The problem at this site was how to meet opposite charges sitting side by side. The target, a small metal-binding protein (possibly just one domain of it), presented a helix mixing arginines with acidic residues, next to a patch of hydrophobic side chains. The binder was an antibody Fv.

Target: MKRFDSGTLIPGSTWHAQAETEAEVVRRAVENMKNLNGETEVRPDMIERIKERIFDVDDGAKTRH

Starting design: VH: EVQLVQSGAEVKKPGSSVKVSCKASGGTFSSGDTSWVRQAPGQGLEWMGGIILYFGTANYAQKFQGRVTITADESTSTAYMELSSLRSEDTAVYYCARKSYDPDSGRLSGPSWGQGTLVTVSS VL: NFMLTQPHSVSESPGKTVTISCTRSSGSINSRPMYWYQQRPGSAPTTVIYRGSERPSGVPDRFSGSIDSSSNSASLTISGLKTEDEADYYCQSADNYTNIYVFGGGTKLTVL

Modelled complex:
Amino acid sequence: MKRFDSGTLIPGSTWHAQAETEAEVVRRAVENMKNLNGETEVRPDMIERIKERIFDVDDGAKTRH
Amino acid sequence: EVQLVQSGAEVKKPGSSVKVSCKASGGTFSSGDTSWVRQAPGQGLEWMGGIILYFGTANYAQKFQGRVTITADESTSTAYMELSSLRSEDTAVYYCARKSYDPDSGRLSGPSWGQGTLVTVSS
Amino acid sequence: NFMLTQPHSVSESPGKTVTISCTRSSGSINSRPMYWYQQRPGSAPTTVIYRGSERPSGVPDRFSGSIDSSSNSASLTISGLKTEDEADYYCQSADNYTNIYVFGGGTKLTVL
């Protein structure tokens, strides 16, 4: 699993995006930013900053072998 | 491709303040992230803090919290670092380093580094 | 808080290959990208590796970066060593949540 916590980039923000791939994390993060900020687009430079902050999340409970 | 030019060397007395500027020029301009890094004589690199220009907010290393102020002026592509209550231990070369978005590559490029600003604190 | 640990010095002969390690003390090495900087004596640092393994324009392909997740470390590898590679090398990463940047202590490379 891969995860982006919005507070790592946006001061005071508390939402996250989590998915199996970086591409899906980015898509969900962009969707959240558009919805919460009332914007129609997210700047490409912000997308790159999101990508730099995506980290692997240990699934902790079990692995799906 | 992006060039960073810093303000000139300064000699300061203990207890005073210094403000160093870092102007970006050349290359493709976009919103960027500027860090300030210092290096005492014979020592390694020490991060002081940085600013993400998009949000206009600064983040500081705990060691410098309360003594350092980092600001930026997008209209002149210039970042600033002010260090107050100077002591002899603050004698160092102060560098700016800037990551910038390059629309040609689609990547955050760099960081590029400024030439450094020697600040000497002596009584 | 975490530390990045580098060997204090490494040396190797011209034409050979050297590897400089950078080990993260806590938190995953993969949580934020690793950067590598070269600093020649009397000069400002320059970026030689960004985003873990990518080279900026103008950096020779004999410089390469890698990550070893099992040892929680990064490596800078310089092949075909030239005397001009004699410099200090620093690794750098960040704490994901605080955005505090951390430098390694630096490694002096001597080319004999």

All structures and outcomes here were computed rather than measured, so treat them as plausible but untested predictions. Numbering runs sequentially along each chain, not by an antibody scheme. Binder residues are labelled heavy-chain or light-chain, and numbered residues without a chain label are the target's. Each mutant was made from, and compared with, the best design up to that point, the working design.

The first mutant was heavy-chain Y101H + light-chain N96Y. The tyrosine, in CDR-H3, lay against target Pro44, Asp45 and Glu48, while the CDR-L3 asparagine only grazed Thr8. The predicted effect on binding was a reduction. The mutant could not be placed reliably on the target, leaving no new contacts to interpret. Histidine may have covered the start of the helix less well, but either substitution could have been responsible.

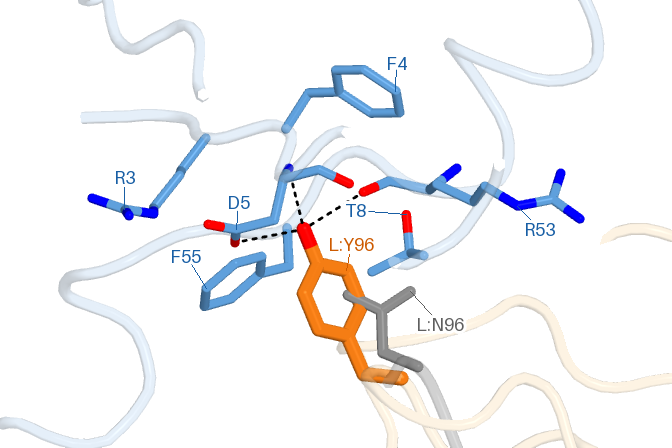
Light-chain N96Y near target Asp5, Thr8, Arg53 and Phe55, with the old side chain gray, the new one orange and target residues blue. Dashes in these pictures mark polar contacts in a single prediction; the discussion ignores those that don't recur across predictions.

Light-chain N96Q + N99H changed two CDR-L3 asparagines, the first near Thr8 and the second hydrogen-bonded to Arg53. As far as modelled binding went, the pair was neutral and was not kept. The glutamine reached target Phe55, and the histidine preserved the Arg53 hydrogen bond while resting on Thr8 and Arg53. Lost packing elsewhere, on Glu52 and Asp5, may have offset those gains.

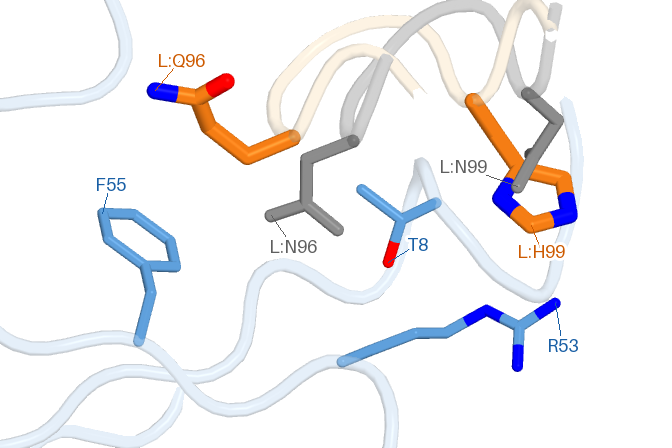
Light-chain N96Q + N99H with target Thr8, Arg53 and Phe55.

In CDR-H3, heavy-chain R107I + L108Y replaced an arginine that brushed Glu48 and a leucine lying across Glu48, Arg49 and Glu52. This mutant was expected to fall short of the working design in binding. No dependable pose emerged, so it is only a guess that tyrosine was too bulky for the leucine's place against the helix.

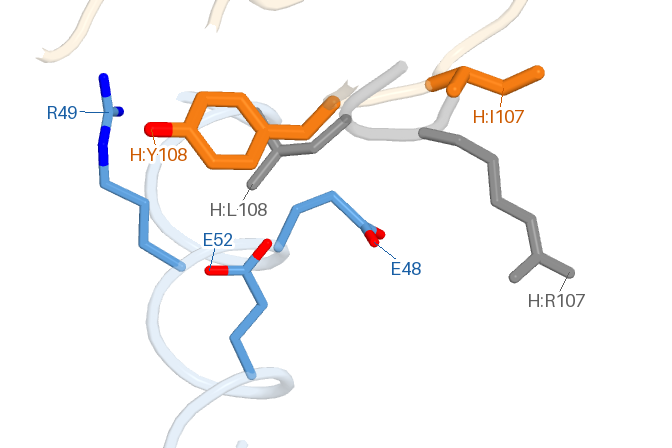
Heavy-chain R107I + L108Y with target Glu48, Arg49 and Glu52.

Heavy-chain Y101R + light-chain Y97R exchanged two tyrosines for arginines, the first covering Pro44, Asp45 and Glu48, the second reaching from CDR-L3 to Asp5. The pair likely made the Fv a looser binder, and its position on the target was uncertain. Both sites had acids nearby, but a flexible cation may have been a poor substitute for a flat ring.

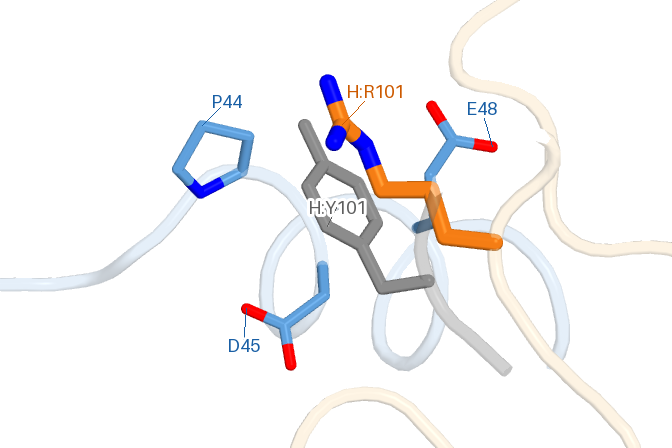
Heavy-chain Y101R with target Pro44, Asp45 and Glu48.

Heavy-chain Y54F + F55H altered the aromatic tip of CDR-H2, where the tyrosine touched Arg43 and Met46, and the phenylalanine sat on Leu9, Ile10 and Met46. Predicted binding came out about equal, and the working design stayed. The new phenylalanine lay against Met46 and Arg49, while the histidine scarcely reached Met46. The contacts did not explain why losing that hydrophobic packing cost so little.

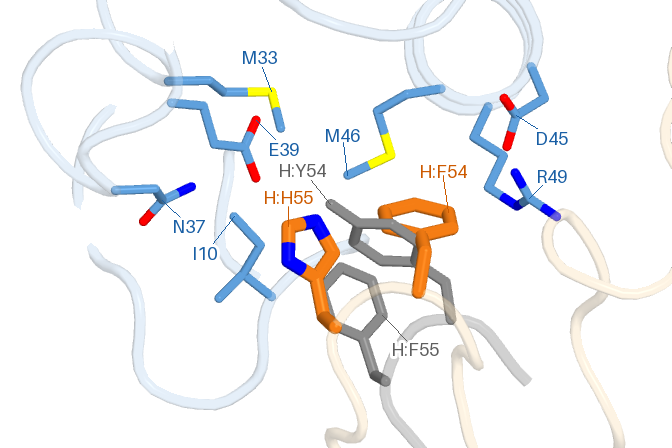
Heavy-chain Y54F + F55H near target Ile10, Met33, Met46 and Arg49.

Heavy-chain S31Y + L108D replaced a CDR-H1 serine that hydrogen-bonded to Arg43, Asp45 and, through backbone, Arg49, along with the leucine spanning Glu48, Arg49 and Glu52. With these introduced, binding was predicted to stay about the same, and neither was retained. The tyrosine leaned on Arg43. The aspartate formed a salt bridge with Arg49 but sat close to Glu48 and Glu52, and heavy-chain Asp33 lost its own bridge to Arg49. In effect, one ion pair seems to have been traded for another.

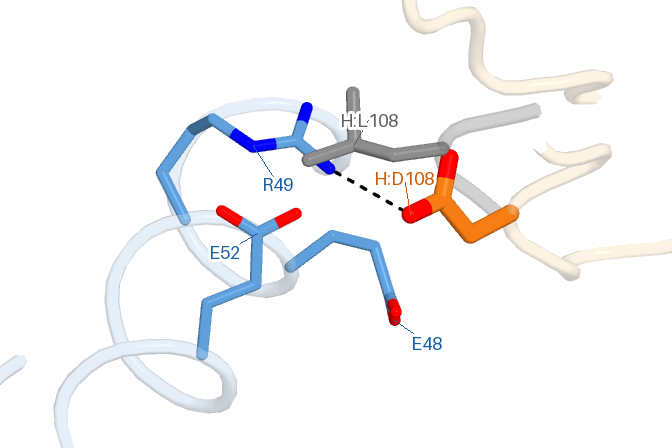
Heavy-chain L108D with target Glu48, Arg49 and Glu52.

Heavy-chain I52K + Y54F changed a CDR-H2 isoleucine lightly touching Leu9, Arg49 and Arg53, plus the tyrosine on Arg43 and Met46. The computed effect on binding was a large reduction, with no trustworthy pose. Since Y54F had been tolerated in another pairing, suspicion fell on the lysine, which would have put a positive charge near two target arginines.

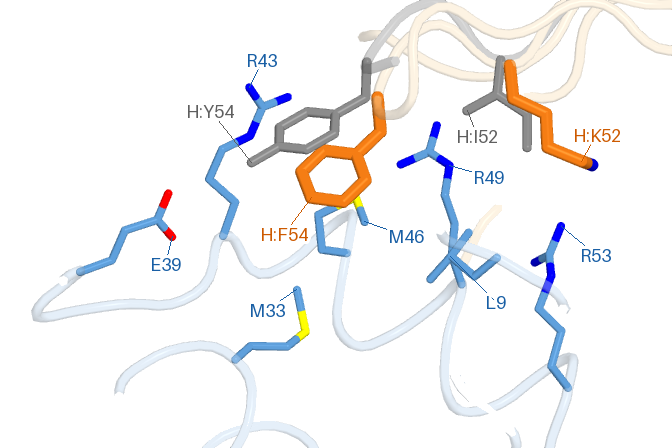
Heavy-chain I52K + Y54F laid onto the earlier design's pose, near target Leu9, Arg43, Met46, Arg49 and Arg53.

Heavy-chain L53P + light-chain M34V involved residues in CDR-H2 and CDR-L1 that had no consistent contact with the target. For predicted binding, the pair was beneficial, and it became the working design. Neither new residue made steady contact either, so the interface offered no explanation. Proline might have stiffened its loop, or valine might have adjusted the packing beneath CDR-L1.

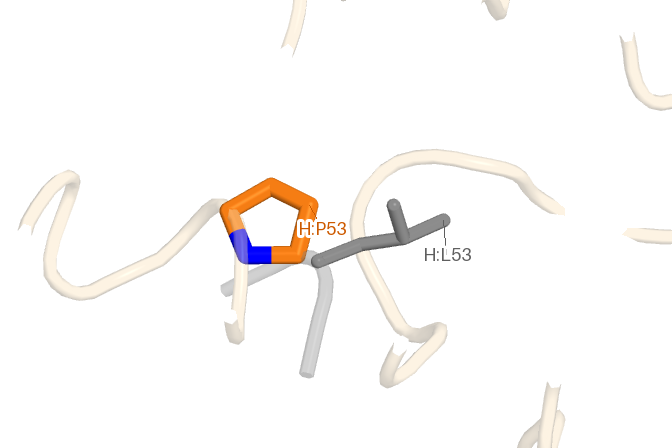
Heavy-chain L53P, with no target residue close enough to draw.

Heavy-chain D33Y + A58L replaced the CDR-H1 aspartate that lay against Arg49 in a salt bridge, and a CDR-H2 alanine at the edge of Pro11. The mutant was expected to bind far less well than the working design and had no reliable pose. Swapping the charge partner of Arg49 for a bulky neutral ring was the likelier cause, though the leucine was not tested separately.

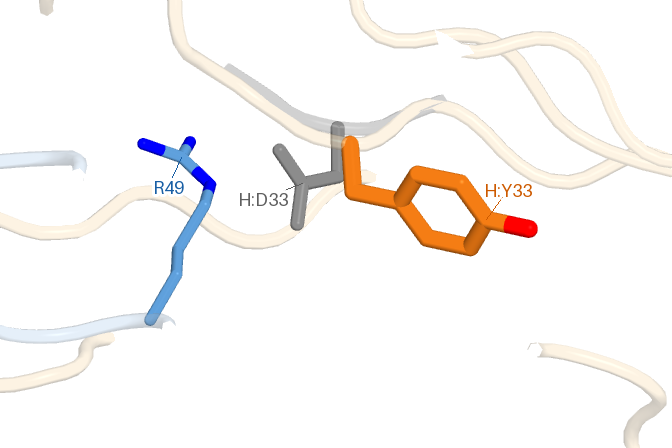
Heavy-chain D33Y laid onto the earlier design's pose, beside target Arg49.

Light-chain S28R + S53T changed serines in CDR-L1 and CDR-L2, neither in regular contact with the target. This likely made the Fv a tighter binder, and both substitutions were carried forward. The arginine formed a salt bridge with Asp58, the threonine stayed out of contact, and light-chain Tyr97 lost its packing against Arg64. The new ion pair at the rim was a plausible source of the gain.

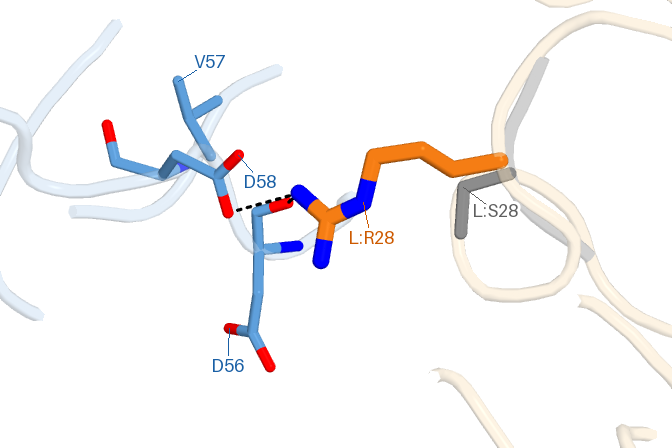
Light-chain S28R with target Asp56, Val57 and Asp58.

Heavy-chain Y101V + light-chain P33Y replaced the tyrosine over Pro44, Asp45 and Glu48, and a CDR-L1 proline resting on Glu52. Modelled binding came out weaker. Valine still met Asp45 and Glu48 but not Pro44, and the new tyrosine kept the Glu52 contact. Heavy-chain Asp33 also switched from Arg49 to Arg53. As with the earlier replacements of heavy-chain Tyr101, poorer coverage of the helix may have contributed.

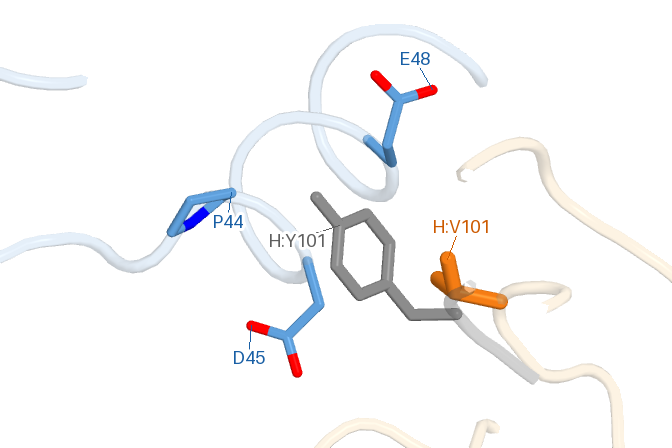
Heavy-chain Y101V with target Pro44, Asp45 and Glu48.

Heavy-chain N59Y + K99H changed a CDR-H2 asparagine on Pro11 and the CDR-H3 lysine that formed a salt bridge with Glu52. Once these were introduced, binding was predicted to weaken. The tyrosine stayed on Pro11, but the histidine made only a backbone hydrogen bond to Arg49, and heavy-chain Asp33 again left Arg49 for Arg53. Being shorter and mostly uncharged, histidine probably could not stand in as a partner for Glu52.

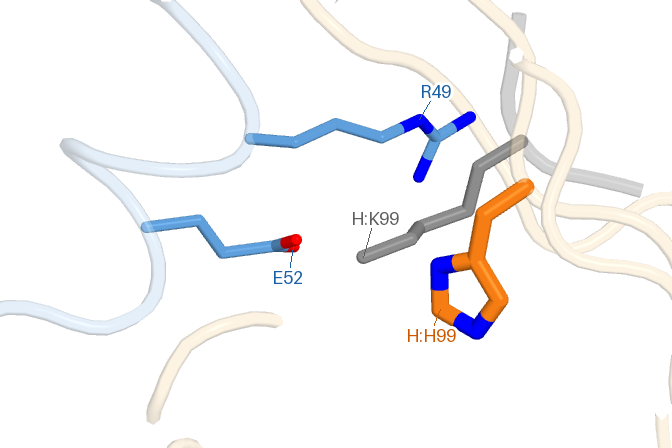
Heavy-chain K99H with target Arg49 and Glu52.

Heavy-chain S100D + light-chain Y101Q replaced a CDR-H3 serine with no stable contact and a CDR-L3 tyrosine that skimmed Arg53. The predicted effect on binding was an improvement, making this the working design. The aspartate only just reached Arg49, and the glutamine made no lasting contact. Around them, however, heavy-chain Asp33 now bridged both Arg49 and Arg53, heavy-chain Lys99 gained a backbone hydrogen bond to Arg49, and light-chain Arg32 bonded to the Glu52 backbone. Some packing on Arg43 and Arg49 was lost, so the benefit may have come indirectly, from a better polar network.

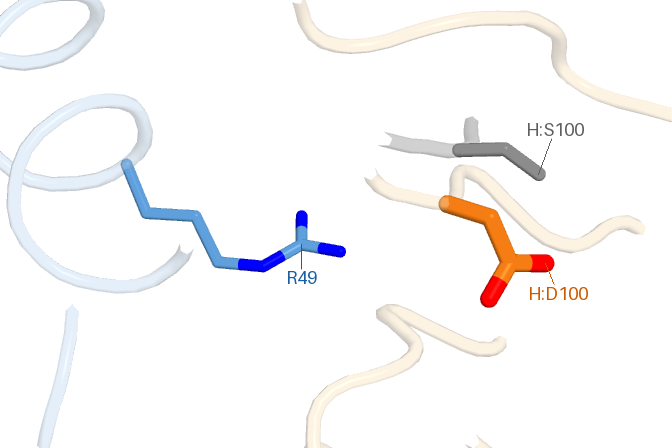
Heavy-chain S100D with target Arg49.

Heavy-chain F55R + T57R put arginines into CDR-H2, where the phenylalanine by now covered Leu9, Ile10, Met33 and Met46, and the threonine touched Pro11. The mutant was expected to trail the working design in binding. The first arginine left the hydrophobic patch for a salt bridge with Glu39, the second stayed on Pro11, and heavy-chain Asp33 lost Arg53. Histidine had given up similar packing without a net penalty, so added positive charge may have mattered more than the uncovered patch.

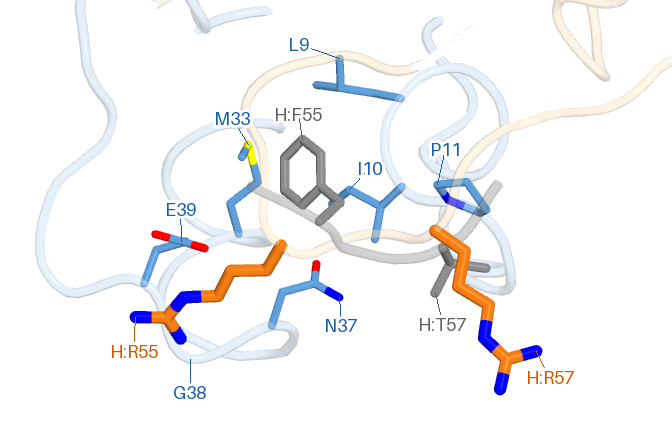
Heavy-chain F55R + T57R near target Leu9, Ile10, Pro11, Met33 and Glu39.

Light-chain R32Q + N99I replaced a CDR-L1 arginine that bonded to the Glu52 backbone and lay against the like-charged Arg53, and an asparagine now bonded to the Thr8 backbone. In terms of computed binding, the pair was severely detrimental. The glutamine barely reached Glu52, Arg53 and target Phe55, while the isoleucine touched Thr8 without a hydrogen bond. Losing both bonds to the target's backbone probably outweighed any relief from charge repulsion.

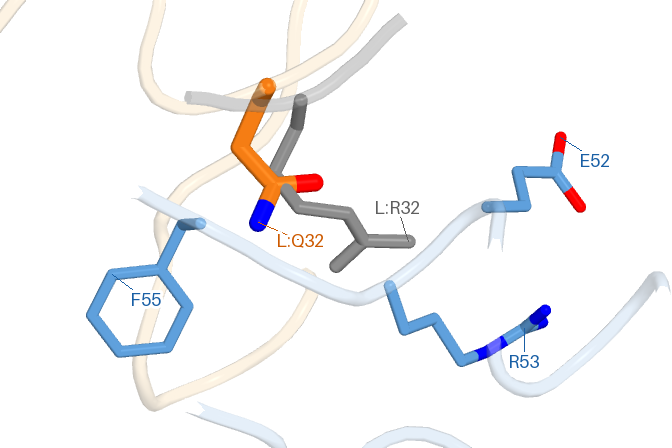
Light-chain R32Q with target Glu52, Arg53 and Phe55.

Light-chain R28S + T98E restored the CDR-L1 serine, in place of an arginine that no longer made steady contact, and changed a CDR-L3 threonine bordering Gly7 and Thr8. This likely made the Fv a much looser binder. The serine made no regular contact and the glutamate only skirted the same two residues. Elsewhere some contacts formed, while heavy-chain Asp33 lost Arg53 and light-chain Tyr97 lost Arg3. The local contacts did not explain so large a drop, though a more negative light chain may have suited the target's Asp5 and Asp58 poorly.

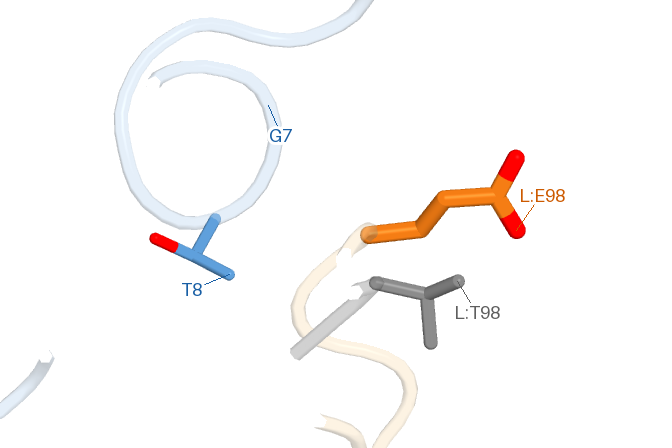
Light-chain T98E with target Gly7 and Thr8.

Heavy-chain T57S + light-chain N99F changed the threonine on Pro11 and the asparagine bonded to the Thr8 backbone. With the pair in place, binding was expected to weaken. Serine kept the Pro11 contact. Phenylalanine spread over Thr8, Glu52 and Arg53 but lacked the hydrogen bond, and light-chain Pro33 and light-chain Tyr97 came away from Glu52 and Asp5, respectively. Taken with the histidine and isoleucine mutants, this suggested that the asparagine's position needed a hydrogen-bonding side chain.

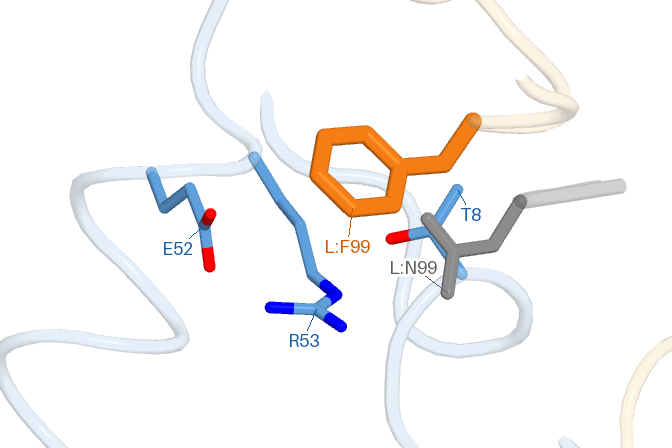
Light-chain N99F with target Thr8, Glu52 and Arg53.

Light-chain S31A + Y97K replaced a CDR-L1 serine on the fringe of target Ile54 and Phe55, and the tyrosine lying across target Arg3, Asp5 and Phe55. Predicted binding came out far weaker. The alanine settled against target Phe55, but the lysine made only glancing contact with Asp5, Gly7 and Thr8, and light-chain Arg32 lost its bond to the Glu52 backbone. Loss of the ring's broad packing was the likely cause, in keeping with the earlier arginine mutant here.

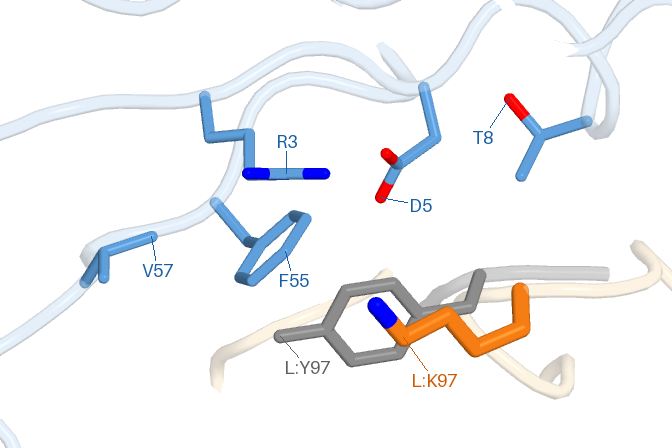
Light-chain Y97K with target Arg3, Asp5, Thr8, Phe55 and Val57.

The best design overall carried heavy-chain L53P + S100D and light-chain S28R + M34V + S53T + Y101Q. It was predicted to bind far better than the start, although its interface was modelled with only moderate confidence.

Final design: VH: EVQLVQSGAEVKKPGSSVKVSCKASGGTFSSGDTSWVRQAPGQGLEWMGGIIPYFGTANYAQKFQGRVTITADESTSTAYMELSSLRSEDTAVYYCARKDYDPDSGRLSGPSWGQGTLVTVSS VL: NFMLTQPHSVSESPGKTVTISCTRSSGRINSRPVYWYQQRPGSAPTTVIYRGTERPSGVPDRFSGSIDSSSNSASLTISGLKTEDEADYYCQSADNYTNIQVFGGGTKLTVL

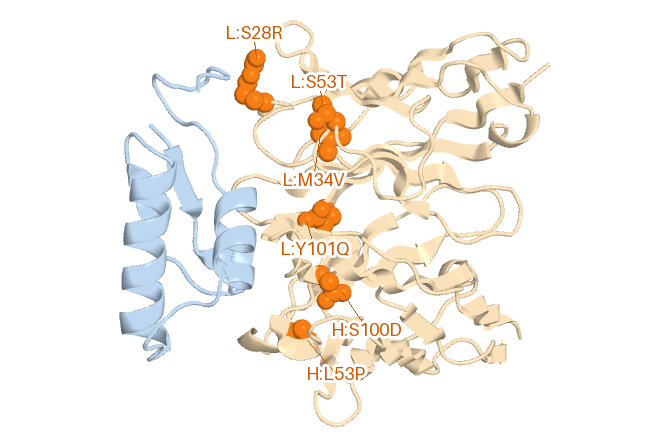
The whole final complex, with the target pale blue, the binder pale orange and the side chains that differ from the start as orange spheres.

The predictions favored a binder that answered the charged helix with complementary side chains: an acid at heavy-chain 33 for Arg49 and Arg53, and a lysine at heavy-chain 99 for Glu52. They favored tyrosine rings on either side, at heavy-chain 101 over Pro44, Asp45 and Glu48 and at light-chain 97 over target Arg3, Asp5 and Phe55. They also favored side chains able to hydrogen-bond to the target, namely arginine at light-chain 32 and asparagine or perhaps histidine at light-chain 99. Heavy-chain Phe55 and heavy-chain Leu108 supplied packing, though each could be changed in one pairing without a net loss.

The things to avoid, by the same predictions, were new cations in CDR-H2 or in place of those tyrosines, hydrophobic residues at light-chain 99, and possibly extra bulk at heavy-chain 108 or an acid at light-chain 98. Because substitutions always came in pairs, each of these assignments is an inference. Every predicted gain came from keeping the main contact residues and changing positions that had touched the target little or not at all.